Recognition of ribosomal protein uL29 by a nanobody

The target was uL29, a small protein of the large ribosomal subunit, from Myxococcota. Its binding site was largely helical, with hydrophobic side chains set among acidic and basic ones.

Target sequence: MKPEDIRGNTVEELAVLEGDLRRRLWKARFDNHTNQLDDTSTIQKLRRDLARVKTILTERRVEAANKE

Starting nanobody, 125 residues: QVQLQESGGGLVQAGGSLRLSCAASGRTIEDYAMGWFRQAPGKEREFVATILPTGVPLYYTDSVKGRFTISRDNAKNTVYLQMNSLKPDDTAVYYCAASSDPLRSLREPEGYDYWGQGTQVTVSS

Here is the predicted structure of the unmutated complex.
Amino acid sequence: MKPEDIRGNTVEELAVLEGDLRRRLWKARFDNHTNQLDDTSTIQKLRRDLARVKTILTERRVEAANKE
Amino acid sequence: QVQLQESGGGLVQAGGSLRLSCAASGRTIEDYAMGWFRQAPGKEREFVATILPTGVPLYYTDSVKGRFTISRDNAKNTVYLQMNSLKPDDTAVYYCAASSDPLRSLREPEGYDYWGQGTQVTVSS
């Protein structure tokens, strides 16, 4: 995966991706809590992906602040 | 491995509608982002639409906004493209694609790991 792929999204598209990741993470955590999740690495992968999306959103806020 | 098979193509008059289906086999696609591309003769393959694993559409190319709707039914392991108000410019071979990583560049073919063989859509004036 190329790190700059995520940066090609608008803020609105990043918000949609964040929402999708949050729903999938909630589902994975629920499945794990009920002993229905076979591969707990799923939670870690989703956490990492969500953190990457949030990092890019933060970079956009800092970039906008520096330009103003 | 994921195998993808498109269906639902054909000949239709301008202003008409078609619904394309993309049946997946080999693995469930519930964690995959899914996309549609199209290629007209003599042109490059063009991005059409992408849908996220939970069923939220992420992208539509501008020329199809308001006319095409991407959707999915994970229980049937199938992705759909509802095409309304078809125009002759929509004539192309339509390809279904699957990506194991929704954070890739999903407007580009390189963002997708698996591809179908395509289905022909022809819109007559």
């Amino acid at each position: 995966m190329k790190p700059e792929d995520i940066r090609g999204n608008t803020v609105e598209e990043l918000a949609v991706l964040e929402g999708d990741l949050r729903r999938r993470l909630w589902k994975a955590r629920f499945d794990n809590h009920t002993n229905q999740l076979d591969d707990t690495s799923t939670i870690q992968k989703l956490r990492r992906d969500l953190a990457r999306v949030k990092t890019i959103l933060t970079e956009r806020r800092v970039e906008a602040a520096n330009k103003e | 491995q994921v195998q993808l098979q498109e269906s639902g193509g054909g000949l239709v008059q301008a202003g008409g509608s078609l619904r394309l289906s993309c049946a997946a086999s080999g693995r469930t696609i519930e964690d995959y982002a899914m996309g549609w591309f199209r290629q007209a003769p003599g042109k490059e393959r063009e991005f059409v639409a992408t849908i996220l694993p939970t069923g939220v559409p992420l992208y539509y190319t501008d020329s199809v906004k308001g006319r095409f709707t991407i959707s999915r039914d994970n229980a049937k392991n199938t992705v759909y493209l509802q095409m309304n108000s078809l125009k002759p410019d929509d004539t192309a071979v339509y390809y279904c694609a699957a990506s194991s990583d929704p954070l890739r560049s999903l407007r580009e073919p390189e963002g997708y790991d698996y591809w179908g063989q395509g289905t022909q859509v022809t819109v007559s004036s």

Residues are numbered sequentially along each chain, without an antibody numbering scheme. All structures and outcomes were computed predictions, and none was tested by experiment.

In the starting model, the nanobody's CDR2 loop lay along the target's helical stretch from Glu13 to Arg24. CDR3 reached the target's N-terminal residues along with Leu17, Asp49 and Val53, while CDR1 met its Arg24. Each variant was made from, and compared with, the best design so far, called the working design.

For the D31Y variant, predicted affinity relative to the working design fell. Asp31 in CDR1 had formed a salt bridge with the target's Arg24, which the tyrosine only grazed. The neutral ring apparently offered too little in exchange for the charge pair.

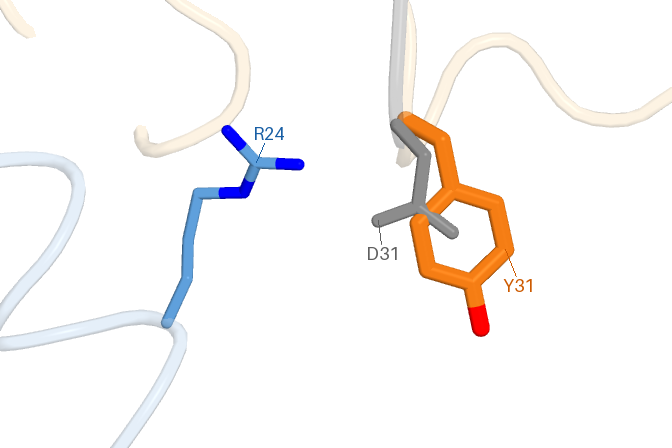
D31Y beside target Arg24, with the old side chain gray, the new one orange and target residues blue. Throughout, dashed lines are the polar contacts of just the one model drawn; the text goes by what most predictions agree on, which may be fewer bonds.

L58F and D101E were evaluated together, and this binder was predicted to bind about as strongly as the working design. In CDR2, Phe58 covered the target's Glu13, Val16 and Leu17, as leucine had. In CDR3, Glu101 gained a salt bridge with the target's Lys45 but, like aspartate, remained near the similarly charged Asp49. The changes may have been neutral or may have offset each other, and neither was kept.

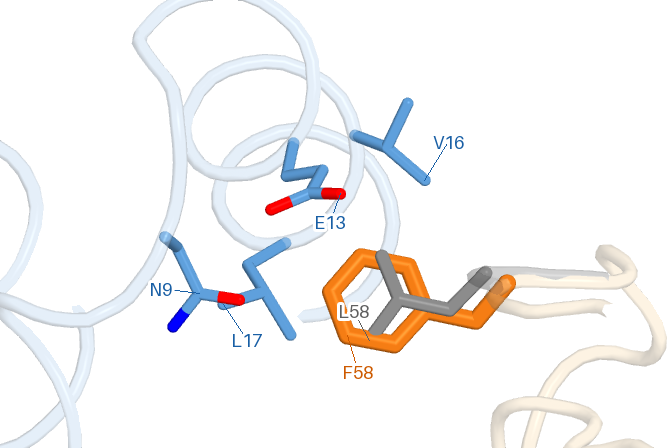
L58F with target Asn9, Glu13, Val16 and Leu17.

Variant P53E gave a large loss in predicted affinity. Pro53 in CDR2 had rested against the target's Arg24, and with glutamate the complex could not be modelled reliably. Although glutamate can pair with arginine, it may have been repelled by the target's nearby Asp20, or the loop may have needed proline's rigidity.

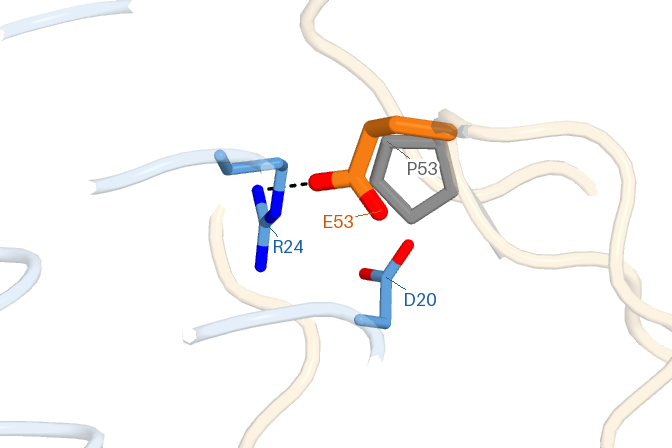
P53E with target Asp20 and Arg24.

With L52K and L103F, predicted affinity fell sharply. Leu52 in CDR2 had touched the target's Val16, Leu17 and Asp20, while Leu103 in CDR3 had nestled among its Met1, Ile6, Leu17, Asp49 and Val53. No dependable binding arrangement emerged. Either a charge or a bulky ring could have disturbed these largely hydrophobic contacts.

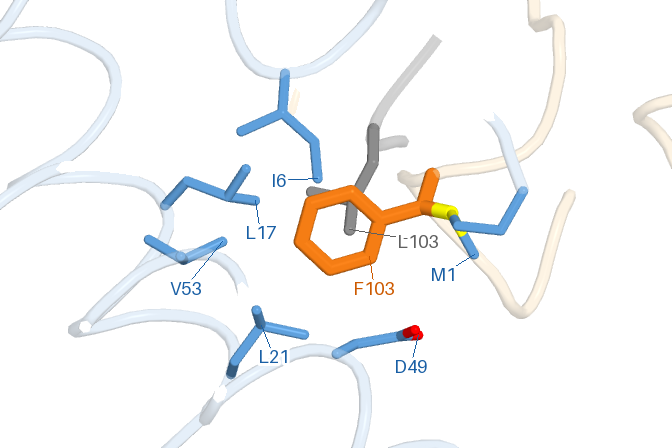
L103F with target Met1, Ile6, Leu17, Leu21, Asp49 and Val53.

The binder carrying T54S and R104Y was predicted to bind far more weakly than the working design. Thr54 in CDR2 had made backbone and side-chain hydrogen bonds to the target's Asp20, bonded to Arg23, and pressed against Asp20 and Arg24. Serine kept only the bonds to Asp20, and the binder's Asp31 lost its salt bridge. In CDR3, Arg104 had merely brushed the target's Met1 and Asp5, whereas tyrosine lay against Met1, Lys2 and Ile6. The added contact evidently did not make up for the losses, though neither change could be blamed alone.

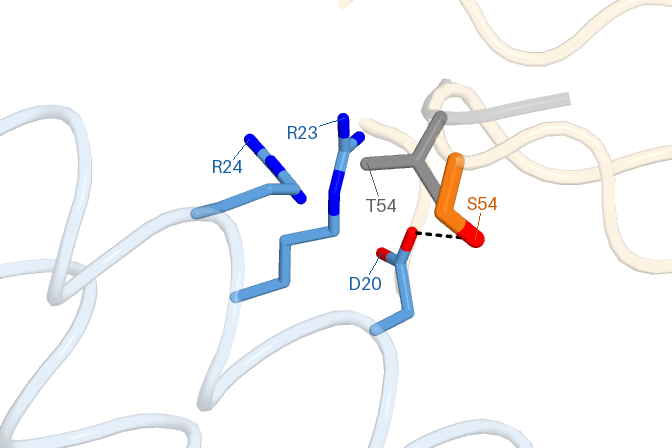
T54S with target Asp20, Arg23 and Arg24.

Variant L103F, this time by itself, brought a large predicted loss of affinity. Leucine's snug position among the target's Met1, Ile6, Leu17 and Val53 gave way to an uncertain placement of the binder. Since phenylalanine is also hydrophobic, its size and flat shape were the likely difficulty.

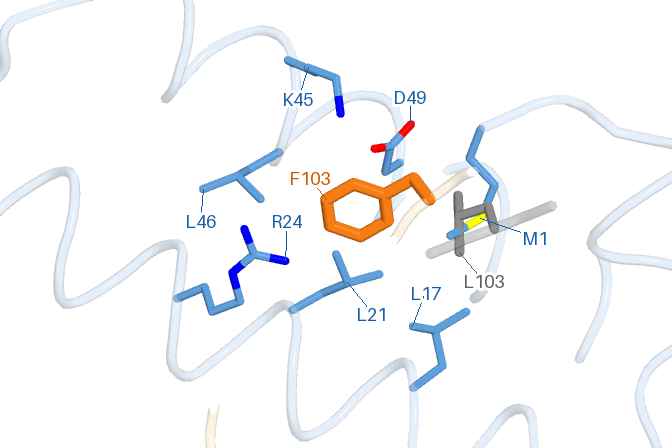
L103F with target Met1, Leu17, Leu21, Arg24, Lys45, Leu46 and Asp49.

For the L52I and L58W variant, computed affinity dropped steeply. Both binder leucines had lain over the target's Val16 and Leu17, and no trustworthy complex was obtained without them. Isoleucine branches closer to the backbone and tryptophan is much larger, so either might have spoiled the fit.

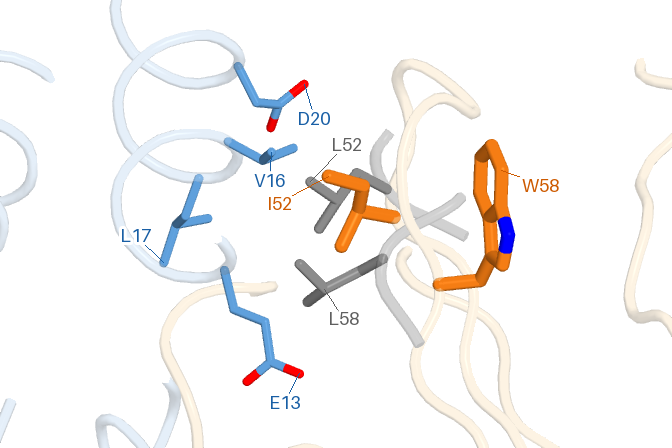
L52I and L58W with target Glu13, Val16, Leu17 and Asp20.

R104T and S105D were tested next, and the binder was expected to bind much more weakly. In CDR3, Ser105 had hydrogen-bonded to the target's Asp5, with Arg104 lightly touching the same residue. The variant could not be placed with confidence. Removing a positive charge and adding a negative one beside Asp5 plausibly created repulsion.

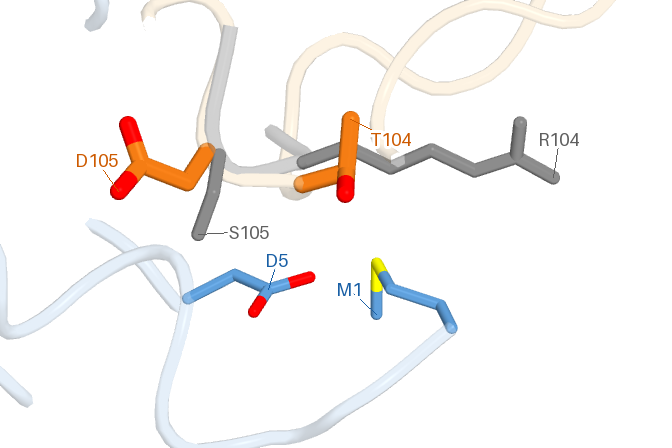
R104T and S105D laid onto the earlier design's pose, with target Met1 and Asp5.

Variant L52S with L103P showed a large loss in modelled affinity, and its position on the target was unresolved. Both binder leucines had contacted the target's Leu17 and its neighbours. The smaller replacements probably left this surface poorly covered, and proline may also have bent CDR3.

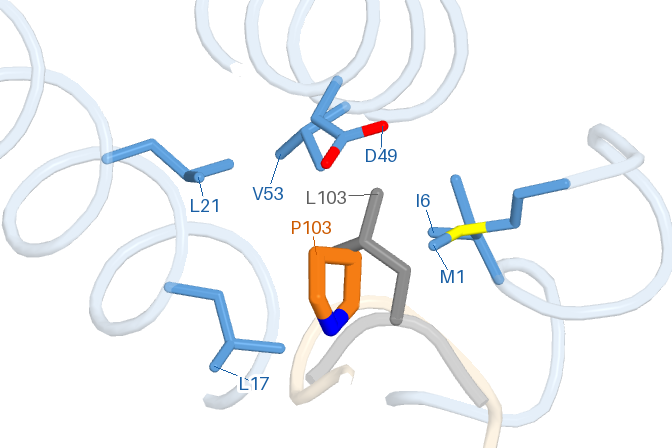
L103P with target Met1, Ile6, Leu17, Leu21, Asp49 and Val53.

For the V56L variant, predicted affinity rose. Val56 in CDR2 had touched only the target's Val16, whereas the longer leucine also reached Asp20. The binder lost the salt bridge from Asp31 and the hydrogen bond from Thr54 to the target's Arg23, so the contacts did not fully explain the gain. V56L was carried into the working design.

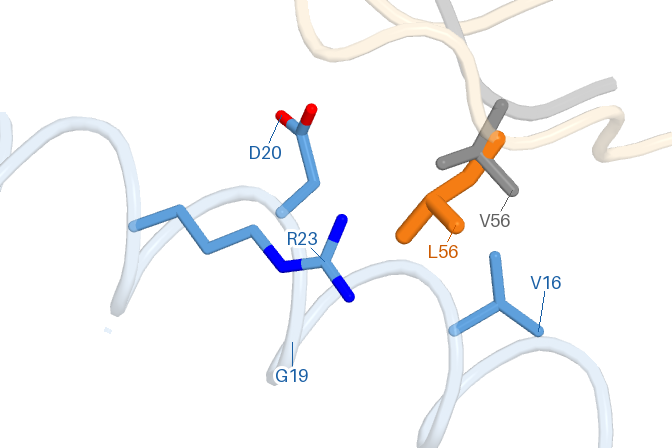
V56L with target Val16, Gly19, Asp20 and Arg23.

L52R was evaluated, and this binder was predicted to bind far more weakly than the new working design. Leucine's contacts with the target's Val16, Leu17 and Asp20 were replaced by no reliable interface. Despite the acidic Asp20 nearby, a long charged side chain seemed ill suited to this hydrophobic spot.

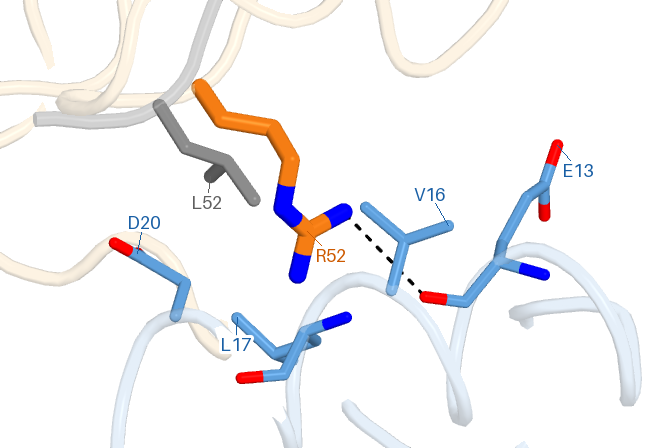
L52R with target Glu13, Val16, Leu17 and Asp20.

Variant T54L gave a loss in predicted affinity. Leucine retained the backbone hydrogen bond to the target's Asp20 and the contacts with Arg23 and Arg24, but it had no hydroxyl for the side-chain bond. Both it and the binder's Leu56 lost their packing against Asp20. A small polar side chain appeared to fit here better.

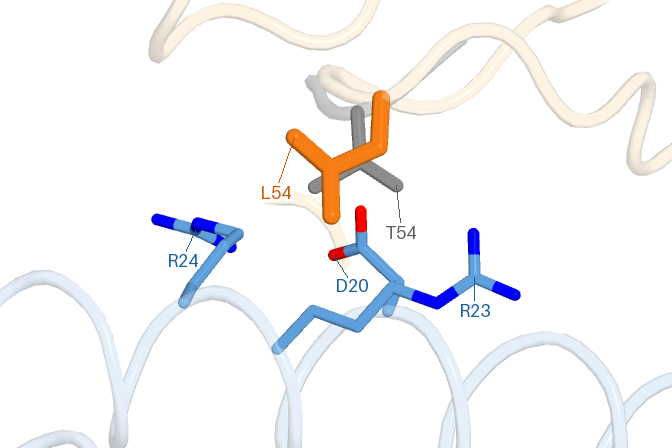
T54L with target Asp20, Arg23 and Arg24.

For the L52E variant, predicted affinity fell a long way, and the model settled on no convincing complex. Glutamate put a carboxylate where leucine had met the target's Val16, Leu17 and Asp20. As charges of both signs had now fared badly here, lost hydrophobic contact was a likelier common cause than repulsion from Asp20.

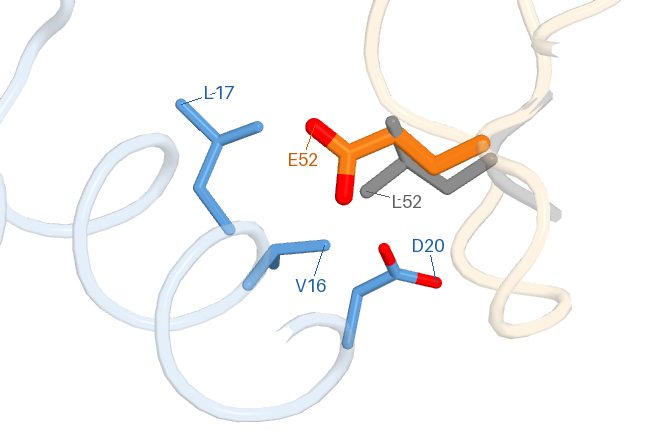
L52E laid onto the earlier design's pose, with target Val16, Leu17 and Asp20.

The binder with L52N and Y59N was predicted to bind much more weakly. Tyr59 in CDR2 had hydrogen-bonded to the target's Asn9 and leaned on Asn9 and Glu13. With both changes, the binding geometry was uncertain. A polar residue at binder position 52 might have sufficed to cause this, so the cost of losing tyrosine remained unknown.

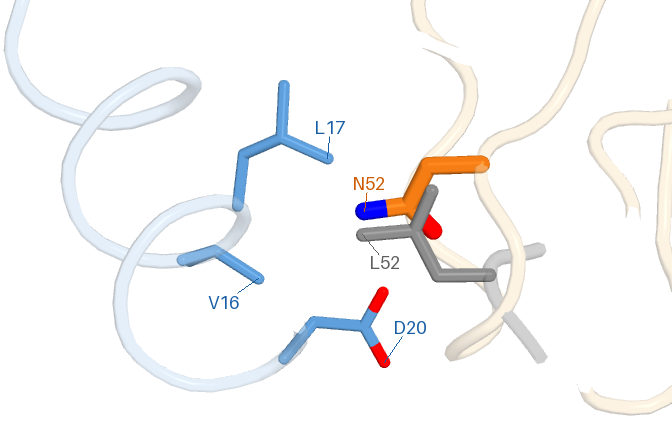
L52N with target Val16, Leu17 and Asp20.

Variant S105R produced a gain in predicted affinity. Serine's hydrogen bond to the target's Asp5 became a salt bridge, and the arginine also lay against that residue. Charge complementarity probably accounted for the gain, consistent with the poor showing of the variant that had aspartate here. S105R joined V56L in the working design.

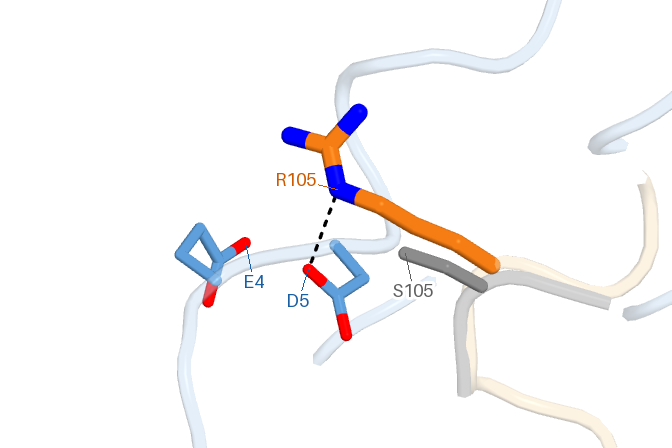
S105R with target Glu4 and Asp5.

For the T54R variant, computed affinity fell sharply. Arginine lost threonine's hydrogen bonds to the target's Asp20 and its contact with Arg24, and lay instead against the positively charged Arg23. Repulsion, added to the missing bonds, could explain why this change cost more than leucine had.

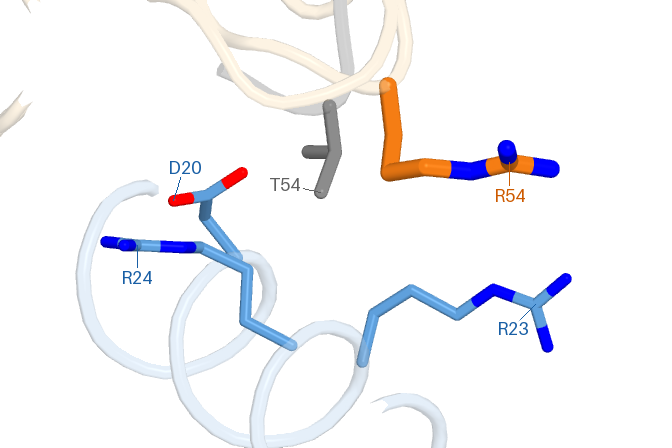
T54R with target Asp20, Arg23 and Arg24.

Y59H and R105K were evaluated together, and this binder was predicted to bind more weakly. His59 stayed against the target's Glu13 and hydrogen-bonded to it, giving up tyrosine's bond to Asn9. Lys105 still touched the target's Asp5 but formed no salt bridge. Positive charge alone thus did not secure that pairing, although either change could have caused the decline.

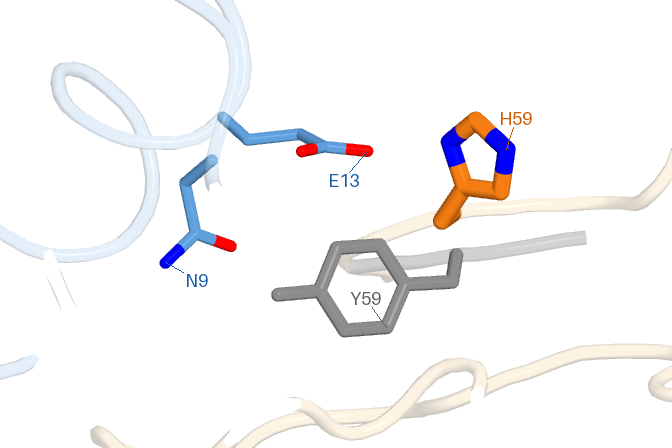
Y59H with target Asn9 and Glu13.

Variant L56P with P57V gave a gain in predicted affinity. In CDR2, Pro56 kept the contact with the target's Val16 but no longer reached Asp20, and Val57 only skimmed Val16, as proline had. Meanwhile, the binder's Asp31 regained its salt bridge with Arg24, and Thr54 its hydrogen bond to Arg23. Shifting the proline by one position may have reshaped the loop to allow these bonds, though the two changes were not separated. Both were kept.

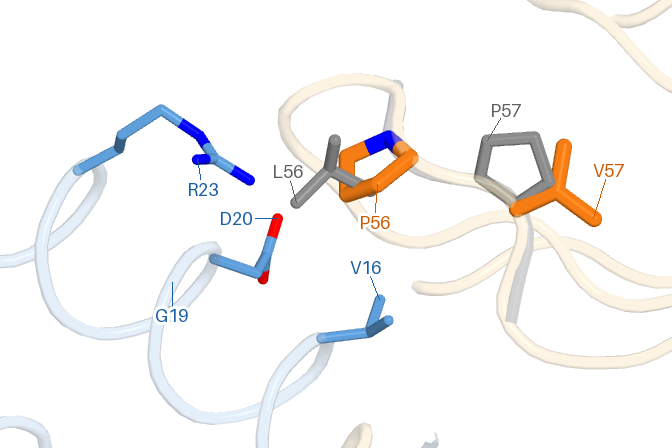
L56P and P57V with target Val16, Gly19, Asp20 and Arg23.

This last variant was the best design overall. It differed from the start by V56P, P57V and S105R, and was predicted to bind far more strongly, with a confidently modelled interface.

Final sequence: QVQLQESGGGLVQAGGSLRLSCAASGRTIEDYAMGWFRQAPGKEREFVATILPTGPVLYYTDSVKGRFTISRDNAKNTVYLQMNSLKPDDTAVYYCAASSDPLRRLREPEGYDYWGQGTQVTVSS

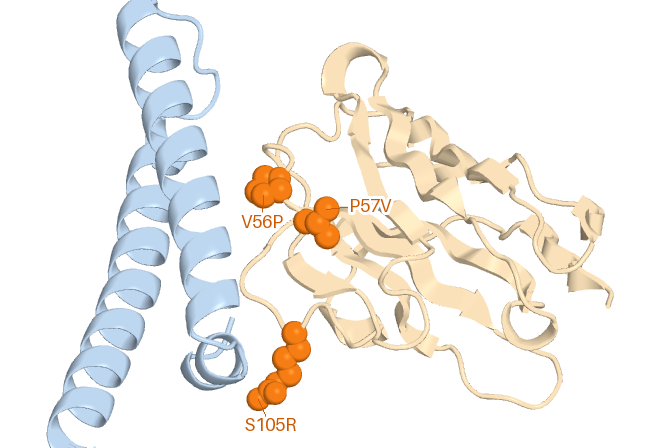
The final complex, with the target pale blue, the binder pale orange and side chains that differ from the start as orange spheres.

The predictions favored a close hydrophobic fit around the target's Val16 and Leu17, carried by the binder's Leu52, Leu58 and Leu103. Every variant that replaced Leu52 or Leu103 fared far worse, with single changes arguing specifically against charge at 52 and phenylalanine at 103. Position 58 appeared to tolerate phenylalanine, at least alongside D101E.

Around this core, the predictions favored matched polar partners: the binder's Asp31 for the target's Arg24, Thr54 for Asp20 and Arg23, and Arg105 for Asp5. The binder's Tyr59 bonded to Asn9 and its Arg107 paired with Glu13, although neither was changed alone. In CDR2, the preferred combination was Pro53 with Pro56 and Val57. Besides disturbing the core leucines, the changes to avoid were tyrosine at binder position 31, glutamate at 53, bulk or positive charge at 54 and, more tentatively, negative charge facing the target's Asp5.